The binder covered a face of a cyclophilin TM1367-like domain-containing protein from Chloroflexota, where strands bearing two tryptophans and a tyrosine adjoined proline-containing loops. All structures and binding outcomes described here were computational predictions, not measurements.

Target sequence: MSDKKIVIQTGDITLNAILFDTSTANKIFNQLPITSLGNRWGDEIYFSIDISDELKDESTDLFNVGDLAFWPPGNAFCIFWGPTPASEKDEIRAASPANLIGQIIDNPLELSSISSGEEIIIKVSE

Starting 65-residue binder: MRSEATRLFIALMQLFIENFDDLSDEEIEAIIEELEELLEEGDEDAKDFFRFFVKDKWEERKRRR

Predicted starting complex, target first:
């Protein structure tokens, strides 16, 4: 399947993103919409989703600004835009490897003001 | 710059996550106790991360036994 368009909403922020054509990303897409409460971890927001999966070939613990990932140890959807407490220097590093599942198209730095406990909605774009 | 306690918390959490499924209940309890001591100096984000993974995953494992 090709890349799929999604929208990330939290508070007044709306960001267009894509999910890649990976098995993990496709599982998530098929379960949209998802609503959860975000947890802040440096310049990352993460939240549990009702999906389980294992680490895949696309897994890595280093990411780019705006990357979306699935973290199997906590069944978490992760959104990265900068360094985390696990990072060295200015790298973007997850606590442990996660499956790369997508990328934000718009400006992910808009998320800099989000706090833990804010509702996050992931839905199909259209 | 992170404190020494924060660096130790991250390092121990990373090893714990990597090995969780291979640890006995007694080993998990000991590691949780050590992590809780490190968190006494941690910020709320570290405490939330601990709760997200360790407490919920440990509670889930106990419910399924």
């Amino acid at each position: 399947m090709s890349d799929k368009k999604i929208v990330i909403q939290t508070g007044d922020i709306t960001l267009n993103a894509i999910l890649f054509d990976t098995s993990t990303a496709n599982k998530i897409f098929n379960q949209l919409p998802i609503t959860s409460l975000g947890n802040r971890w440096g310049d990352e927001i993460y939240f549990s989703i009702d999906i389980s999966d294992e680490l895949k070939d696309e897994s890595t613990d280093l990411f780019n600004v705006g990357d979306l990932a699935f973290w199997p140890p906590g069944n978490a959807f992760c959104i990265f835009w900068g360094p985390t407490p696990a990072s060295e220097k200015d790298e973007i590093r997850a606590a442990s490897p996660a499956n790369l599942i997508g990328q934000i198209i718009d400006n992910p730095l808009e998320l800099s003001s989000i706090s833990s406990g804010e509702e996050i909605i992931i839905k199909v774009s259209e | 710059m992170r404190s020494e306690a924060t660096r130790l918390f991250i390092a121990l959490m990373q090893l714990f996550i990597e090995n969780f499924d291979d640890l006995s209940d007694e080993e998990i309890e000991a590691i949780i106790e050590e992590l809780e001591e490190l968190l006494e100096e941690g910020d709320e984000d570290a405490k939330d991360f601990f709760r997200f993974f360790v407490k919920d995953k440990w509670e889930e494992r106990k419910r399924r036994r």

Initially, binder helix 3 laid Phe49, Phe52 and Phe53 across target Trp41, Tyr46 and Trp71, with Asp45 also against Trp41. On helix 1, Ile10 met target Trp41, Pro85 and Ala86, and Ile17 met Trp71 and Pro73. Each candidate was built from and compared with the reference, the best design up to that point.

## Candidate 1

R2K/D45E was predicted to bind more strongly than the starting design. In the binder's N-terminal loop, Lys2 retained arginine's hydrogen bonds to the backbone of target Pro85 and Ser87. Binder Glu45 still touched target Trp41, but also reached Arg40 and hydrogen-bonded to the Gly42 backbone. The longer acid plausibly helped, although neither replacement was tested alone. Both were carried forward.

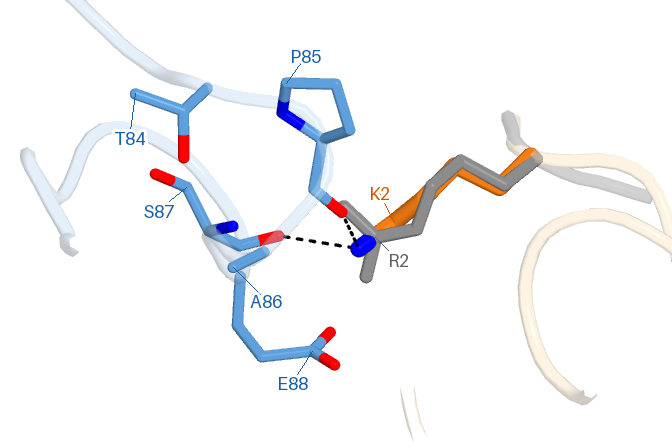
R2K beside target Pro85, Ser87 and Glu88, with the old side chain gray, the new one orange and target residues blue. Each close-up shows one of several predicted models, with close polar atoms joined by dashes; the discussion ignores those that don't recur across predictions.

## Candidate 2

For F53L, predicted affinity fell. Binder Leu53 contacted target Trp71 and Pro73, as phenylalanine had, but a flat aromatic face probably fitted these rings better than a smaller, branched side chain. Phenylalanine was retained.

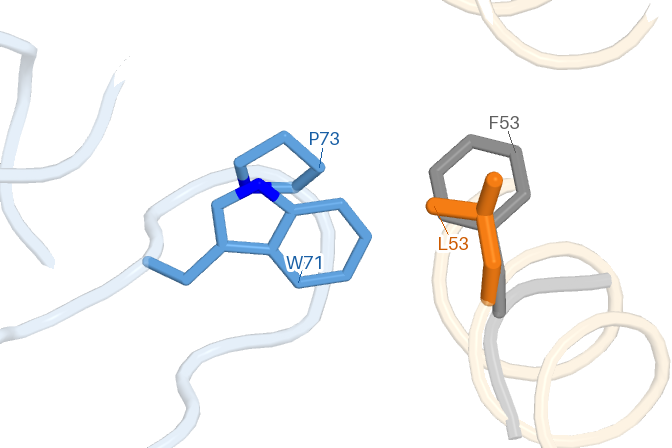
F53L with target Trp71 and Pro73.

## Candidate 3

With K2V/E45D/F49V/F52Y, modelled binding deteriorated sharply, and the candidate was discarded. It could not be placed reliably on the target, so its contacts were unknown. Shrinking binder Phe49, which had bridged target Trp41 and Trp71, was one possible cause among the four replacements.

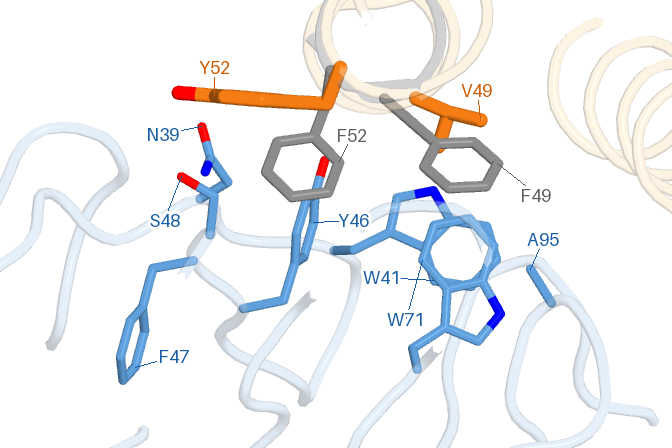
F52Y and F49V, superimposed on the earlier pose, with target Trp41, Tyr46 and Trp71.

## Candidate 4

Q14R was expected to bind more strongly and became the reference. On binder helix 1, glutamine had hydrogen-bonded to the backbone of target Ala95. Arginine instead formed a salt bridge with target Asp61 and lay against Ser96. The new charge pair apparently outweighed any repulsion from nearby target Arg93.

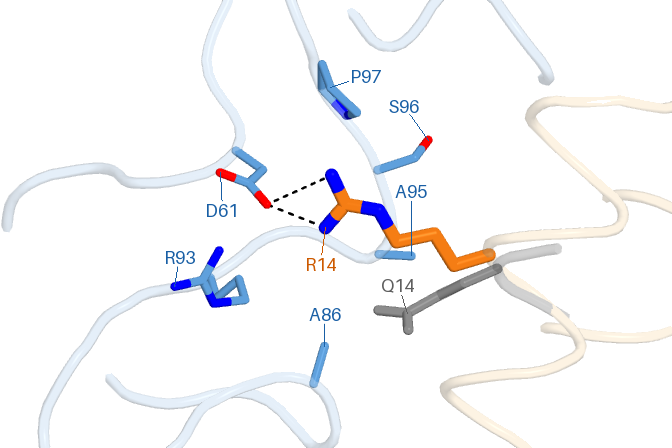
Q14R with target Asp61, Arg93, Ala95 and Ser96.

## Candidate 5

For I10M/E45K/D48N/F53E, computed affinity dropped steeply, and none was kept. The binder adopted a different pose. Its Met10 preserved isoleucine's partners, but Lys45 exchanged target Arg40, Trp41 and Gly42 for the Ser87 backbone, and Glu53 left Trp71 and Pro73. Peripheral binder Asn48 made no stable contact. Charge reversal beside an arginine and an acid at a hydrophobic position were both plausible liabilities.

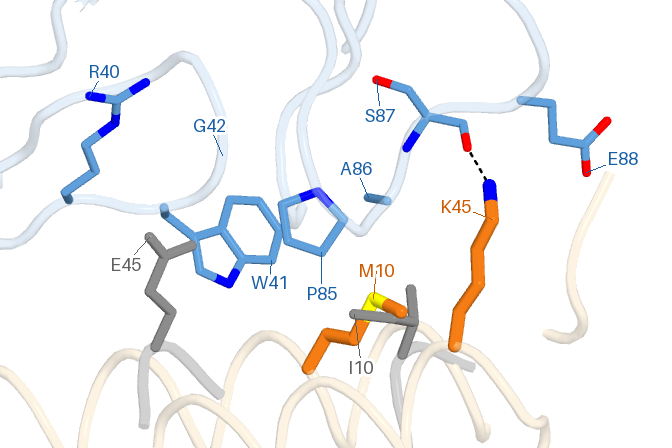
I10M and E45K with target Arg40, Trp41, Pro85 and Ser87.

## Candidate 6

Under K2G/F49R/F52W, predicted binding deteriorated, and the reference stood. Binder Gly2 lost both hydrogen bonds to the target loop. Binder Arg49 stayed among the aromatic rings and paired with target Glu44, but lost the backbone hydrogen bond to Tyr46. Binder Trp52 kept most of phenylalanine's partners, except target Phe47. The new salt bridge apparently did not compensate for the combined losses.

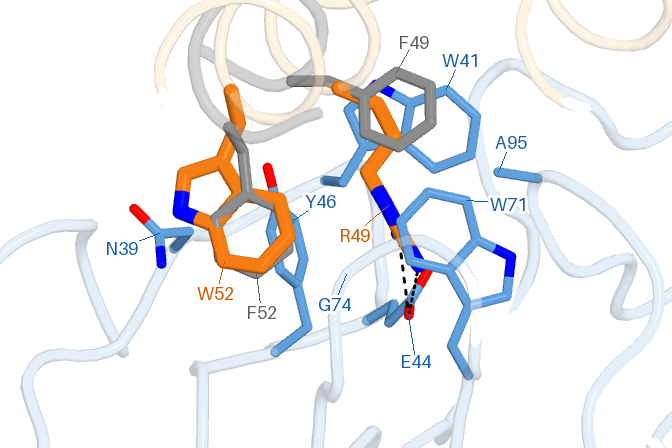
F52W and F49R with target Trp41, Glu44, Tyr46 and Trp71.

## Candidate 7

I10M/E18R was predicted to bind more weakly and was set aside. Binder Met10 held target Trp41 and Ala86 but not Pro85, while Arg18 gave up glutamate's marginal contact with Ser96 and Pro97. Binder Arg14 gained hydrogen bonds to the target backbone, so the contacts offered no clear explanation.

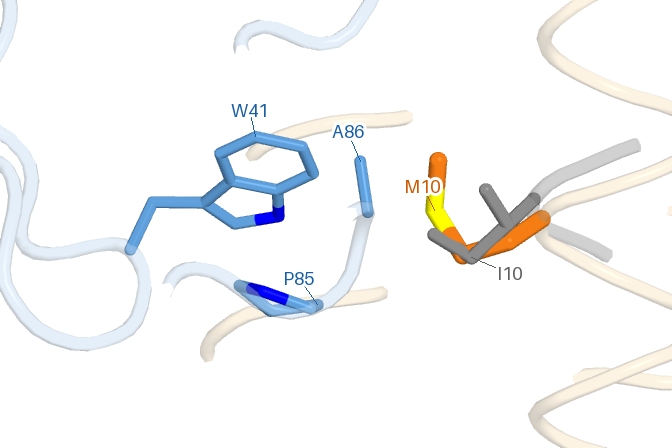
I10M with target Trp41, Pro85 and Ala86.

## Candidate 8

For T6E/I10L/A46T/D56H, modelled affinity rose, and all four were adopted. Two previously unengaged positions on binder helix 3 joined the interface: Thr46 hydrogen-bonded to target Trp41, and His56 rested on Gly74 and Asn75. Binder Leu10 touched only target Trp41, and Glu6 made no persistent contact. Elsewhere, binder Met13 reached target Trp41, while Lys2 and Arg7 formed salt bridges with target Glu88. The broader interface probably explained the gain, but no replacement could be credited individually.

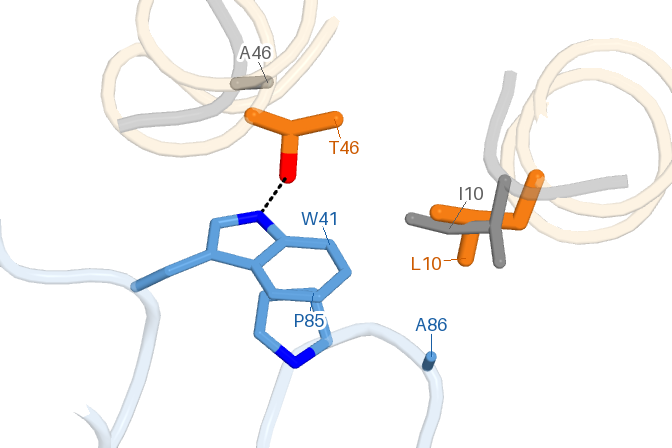
I10L and A46T with target Trp41, Pro85 and Ala86.

## Candidate 9

With D48N, computed binding held steady, and the reference was unchanged. Either side chain on binder helix 3 only grazed target Tyr46, suggesting that the charge mattered little at this edge.

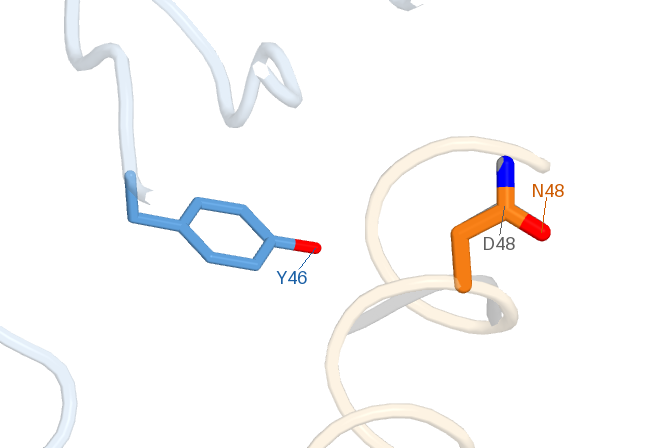
D48N with target Tyr46.

## Candidate 10

R7K/T46A/F52V was expected to bind far more weakly and was rejected. Binder Lys7 lost the salt bridge to target Glu88, as did Lys2, and Ala46 had no hydroxyl to bond with Trp41. Binder Val52 reached only target Tyr46, whereas phenylalanine had also covered Ser48, Trp71, Gly74 and Ala76. Polar and packing losses probably compounded each other.

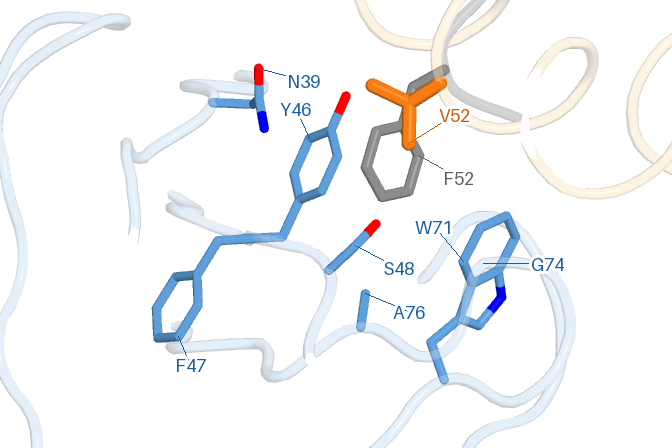
F52V with target Tyr46, Ser48, Trp71, Gly74 and Ala76.

## Candidate 11

For T46I/F49P, predicted affinity declined, so neither was retained. Binder Ile46 traded the hydrogen bond to target Trp41 for contact with Pro85. Binder Pro49 still touched target Trp41 and Ala95 but lost Tyr46 and Trp71, and proline may also have strained helix 3. Binder Leu10 and Met13 left target Trp41.

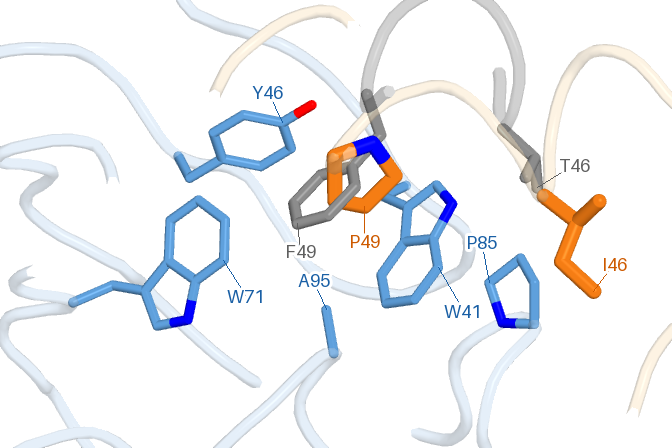
F49P and T46I with target Trp41, Tyr46, Trp71 and Pro85.

## Candidate 12

With I17L/F49Y, modelled binding deteriorated greatly, and the reference remained. Binder Leu17 still met target Trp71 and Pro73, and Tyr49 kept every partner of phenylalanine, so the contacts did not explain the result. A hydroxyl in a hydrophobic site, or altered branching at position 17, may have been costly.

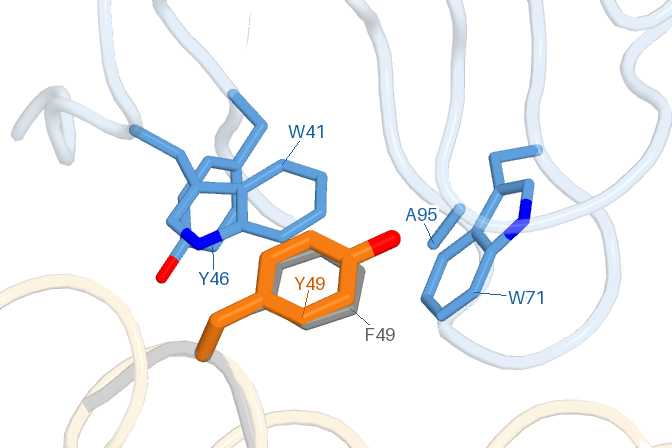
F49Y with target Trp41, Tyr46, Trp71 and Ala95.

## Candidate 13

M1S/G42L/W58L was predicted to bind more strongly and became the reference. Binder positions 1 and 42, in loops, and 58, in helix 3, made no lasting target contact before or after. Any benefit was presumably indirect, perhaps through the binder's own conformation.

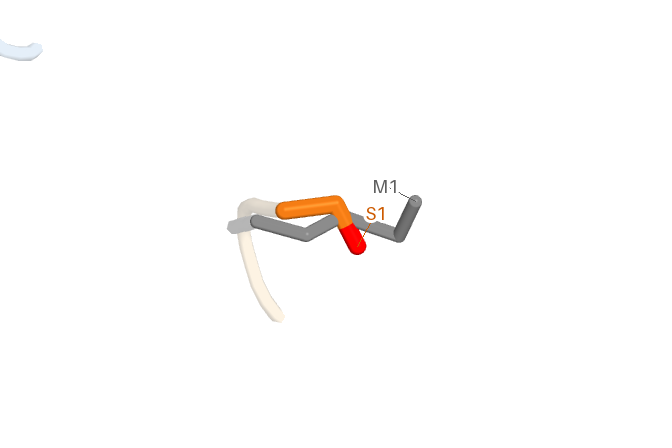
M1S, with no target residue near enough to be drawn.

## Candidate 14

For I17M/E45R/D48E/F53A, computed affinity fell substantially, and the candidate was dropped. Binder Met17 lost target Trp71, and Ala53 lost Pro73, thinning the hydrophobic cover. Binder Arg45 left target Arg40, Trp41 and Gly42 to hydrogen-bond with Ser116, while Glu48 remained marginal. As with lysine at position 45, repulsion from target Arg40 may have contributed.

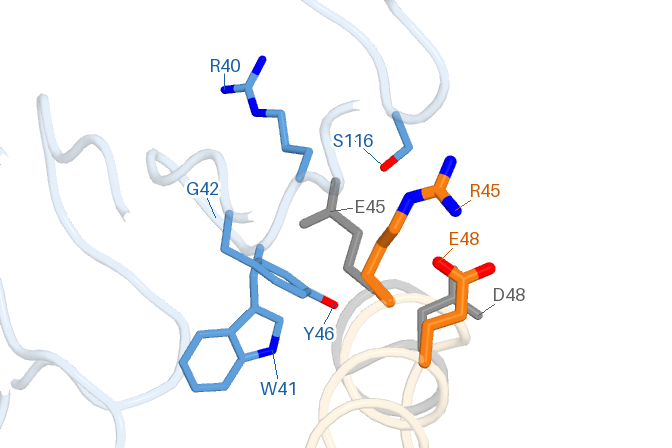
E45R and D48E with target Arg40, Trp41, Tyr46 and Ser116.

## Candidate 15

Under E45L/F52M, expected binding worsened, and neither was kept. Binder Leu45 touched target Arg40 but lost Trp41 and the Gly42 hydrogen bond. Binder Met52, like valine, reached only target Tyr46, and Phe49 lost its backbone hydrogen bond to that residue. Hydrophobicity alone appeared insufficient for this pair of positions.

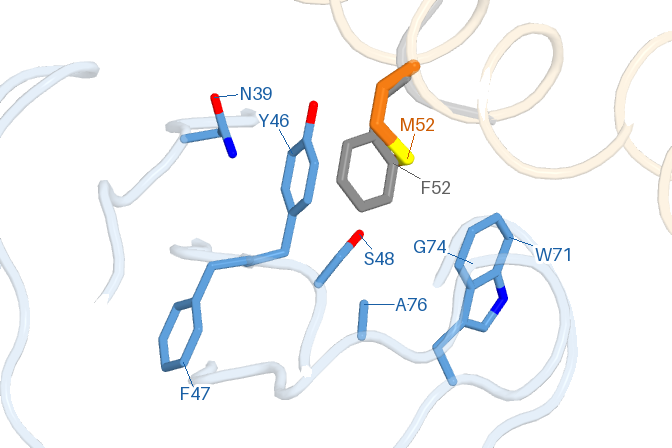
F52M with target Tyr46, Ser48, Trp71, Gly74 and Ala76.

## Candidate 16

M13F/D43S/E45D/H56F was predicted to bind about as strongly as the reference, which stayed in place. Binder Phe13 lost target Trp41, Asp45 kept only Trp41, and Phe52 lost Trp71 and Gly74. Binder loop position 43 remained unengaged. Binder Phe56 added target Pro73 to histidine's contacts, possibly offsetting the losses.

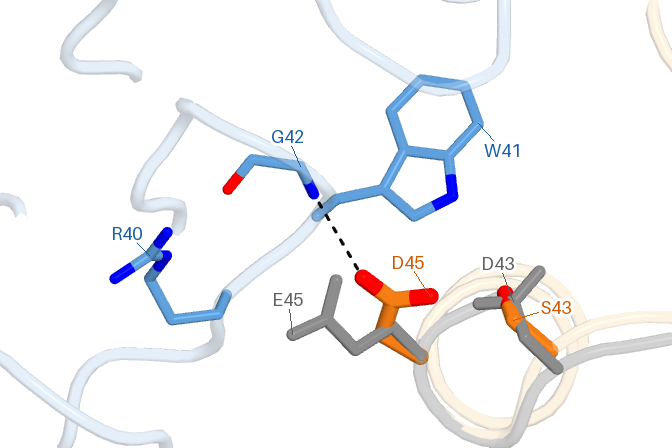
E45D and D43S with target Arg40, Trp41 and Gly42.

## Candidate 17

For E6K/R7F/L10S/E18D, modelled affinity decreased sharply, and none was adopted. Binder Lys6 took over the hydrogen bonds to target Pro85 and Ser87 from Lys2, and both salt bridges to target Glu88 disappeared. Binder Ser10 no longer reached target Trp41, and Asp18 made no stable contact. Helix 1 had probably lost both electrostatic and hydrophobic support.

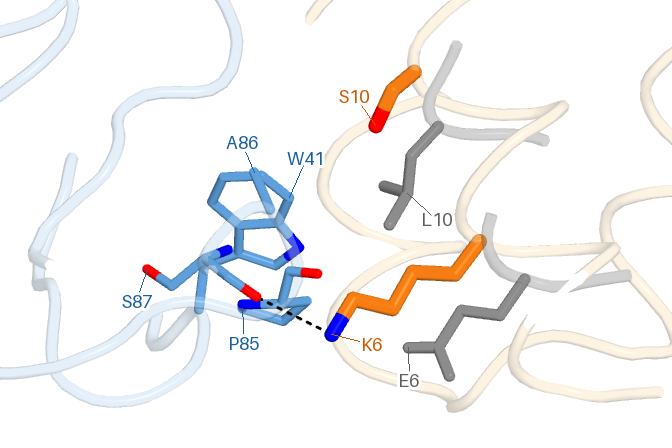
E6K and L10S with target Trp41, Pro85 and Ser87.

## Final design and interface requirements

Candidate 13 was the best overall, combining M1S/R2K/T6E/I10L/Q14R/G42L/D45E/A46T/D56H/W58L. It was predicted to bind far more strongly than the starting design, with a confidently modelled interface.

Final sequence: SKSEAERLFLALMRLFIENFDDLSDEEIEAIIEELEELLEELDEETKDFFRFFVKHKLEERKRRR

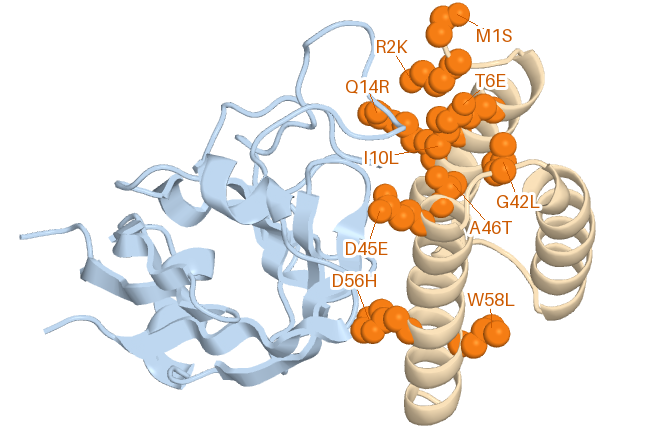
The final complex, with the target pale blue, the binder pale orange and side chains differing from the start as orange spheres.

The predictions favored phenylalanines at binder positions 49, 52 and 53 over the target's Trp41, Tyr46, Trp71 and Pro73, supported by hydrophobic Leu10, Met13 and Ile17. Around this core, they favored polar partners: binder Glu45 beside target Arg40 and Gly42, Thr46 bonding to Trp41, Arg14 pairing with Asp61, and Lys2 and Arg7 facing Glu88. A ring at binder position 56 covered target Gly74 and Asn75, while position 48 tolerated aspartate or asparagine.

The predictions disfavored candidates that replaced any core phenylalanine, even conservatively, put a positive charge at binder position 45, or lost the salt bridges to target Glu88. Among these preferences, only those for Arg14 and Phe53, and the tolerance at position 48, rested on single replacements; the rest were inferred from combined changes.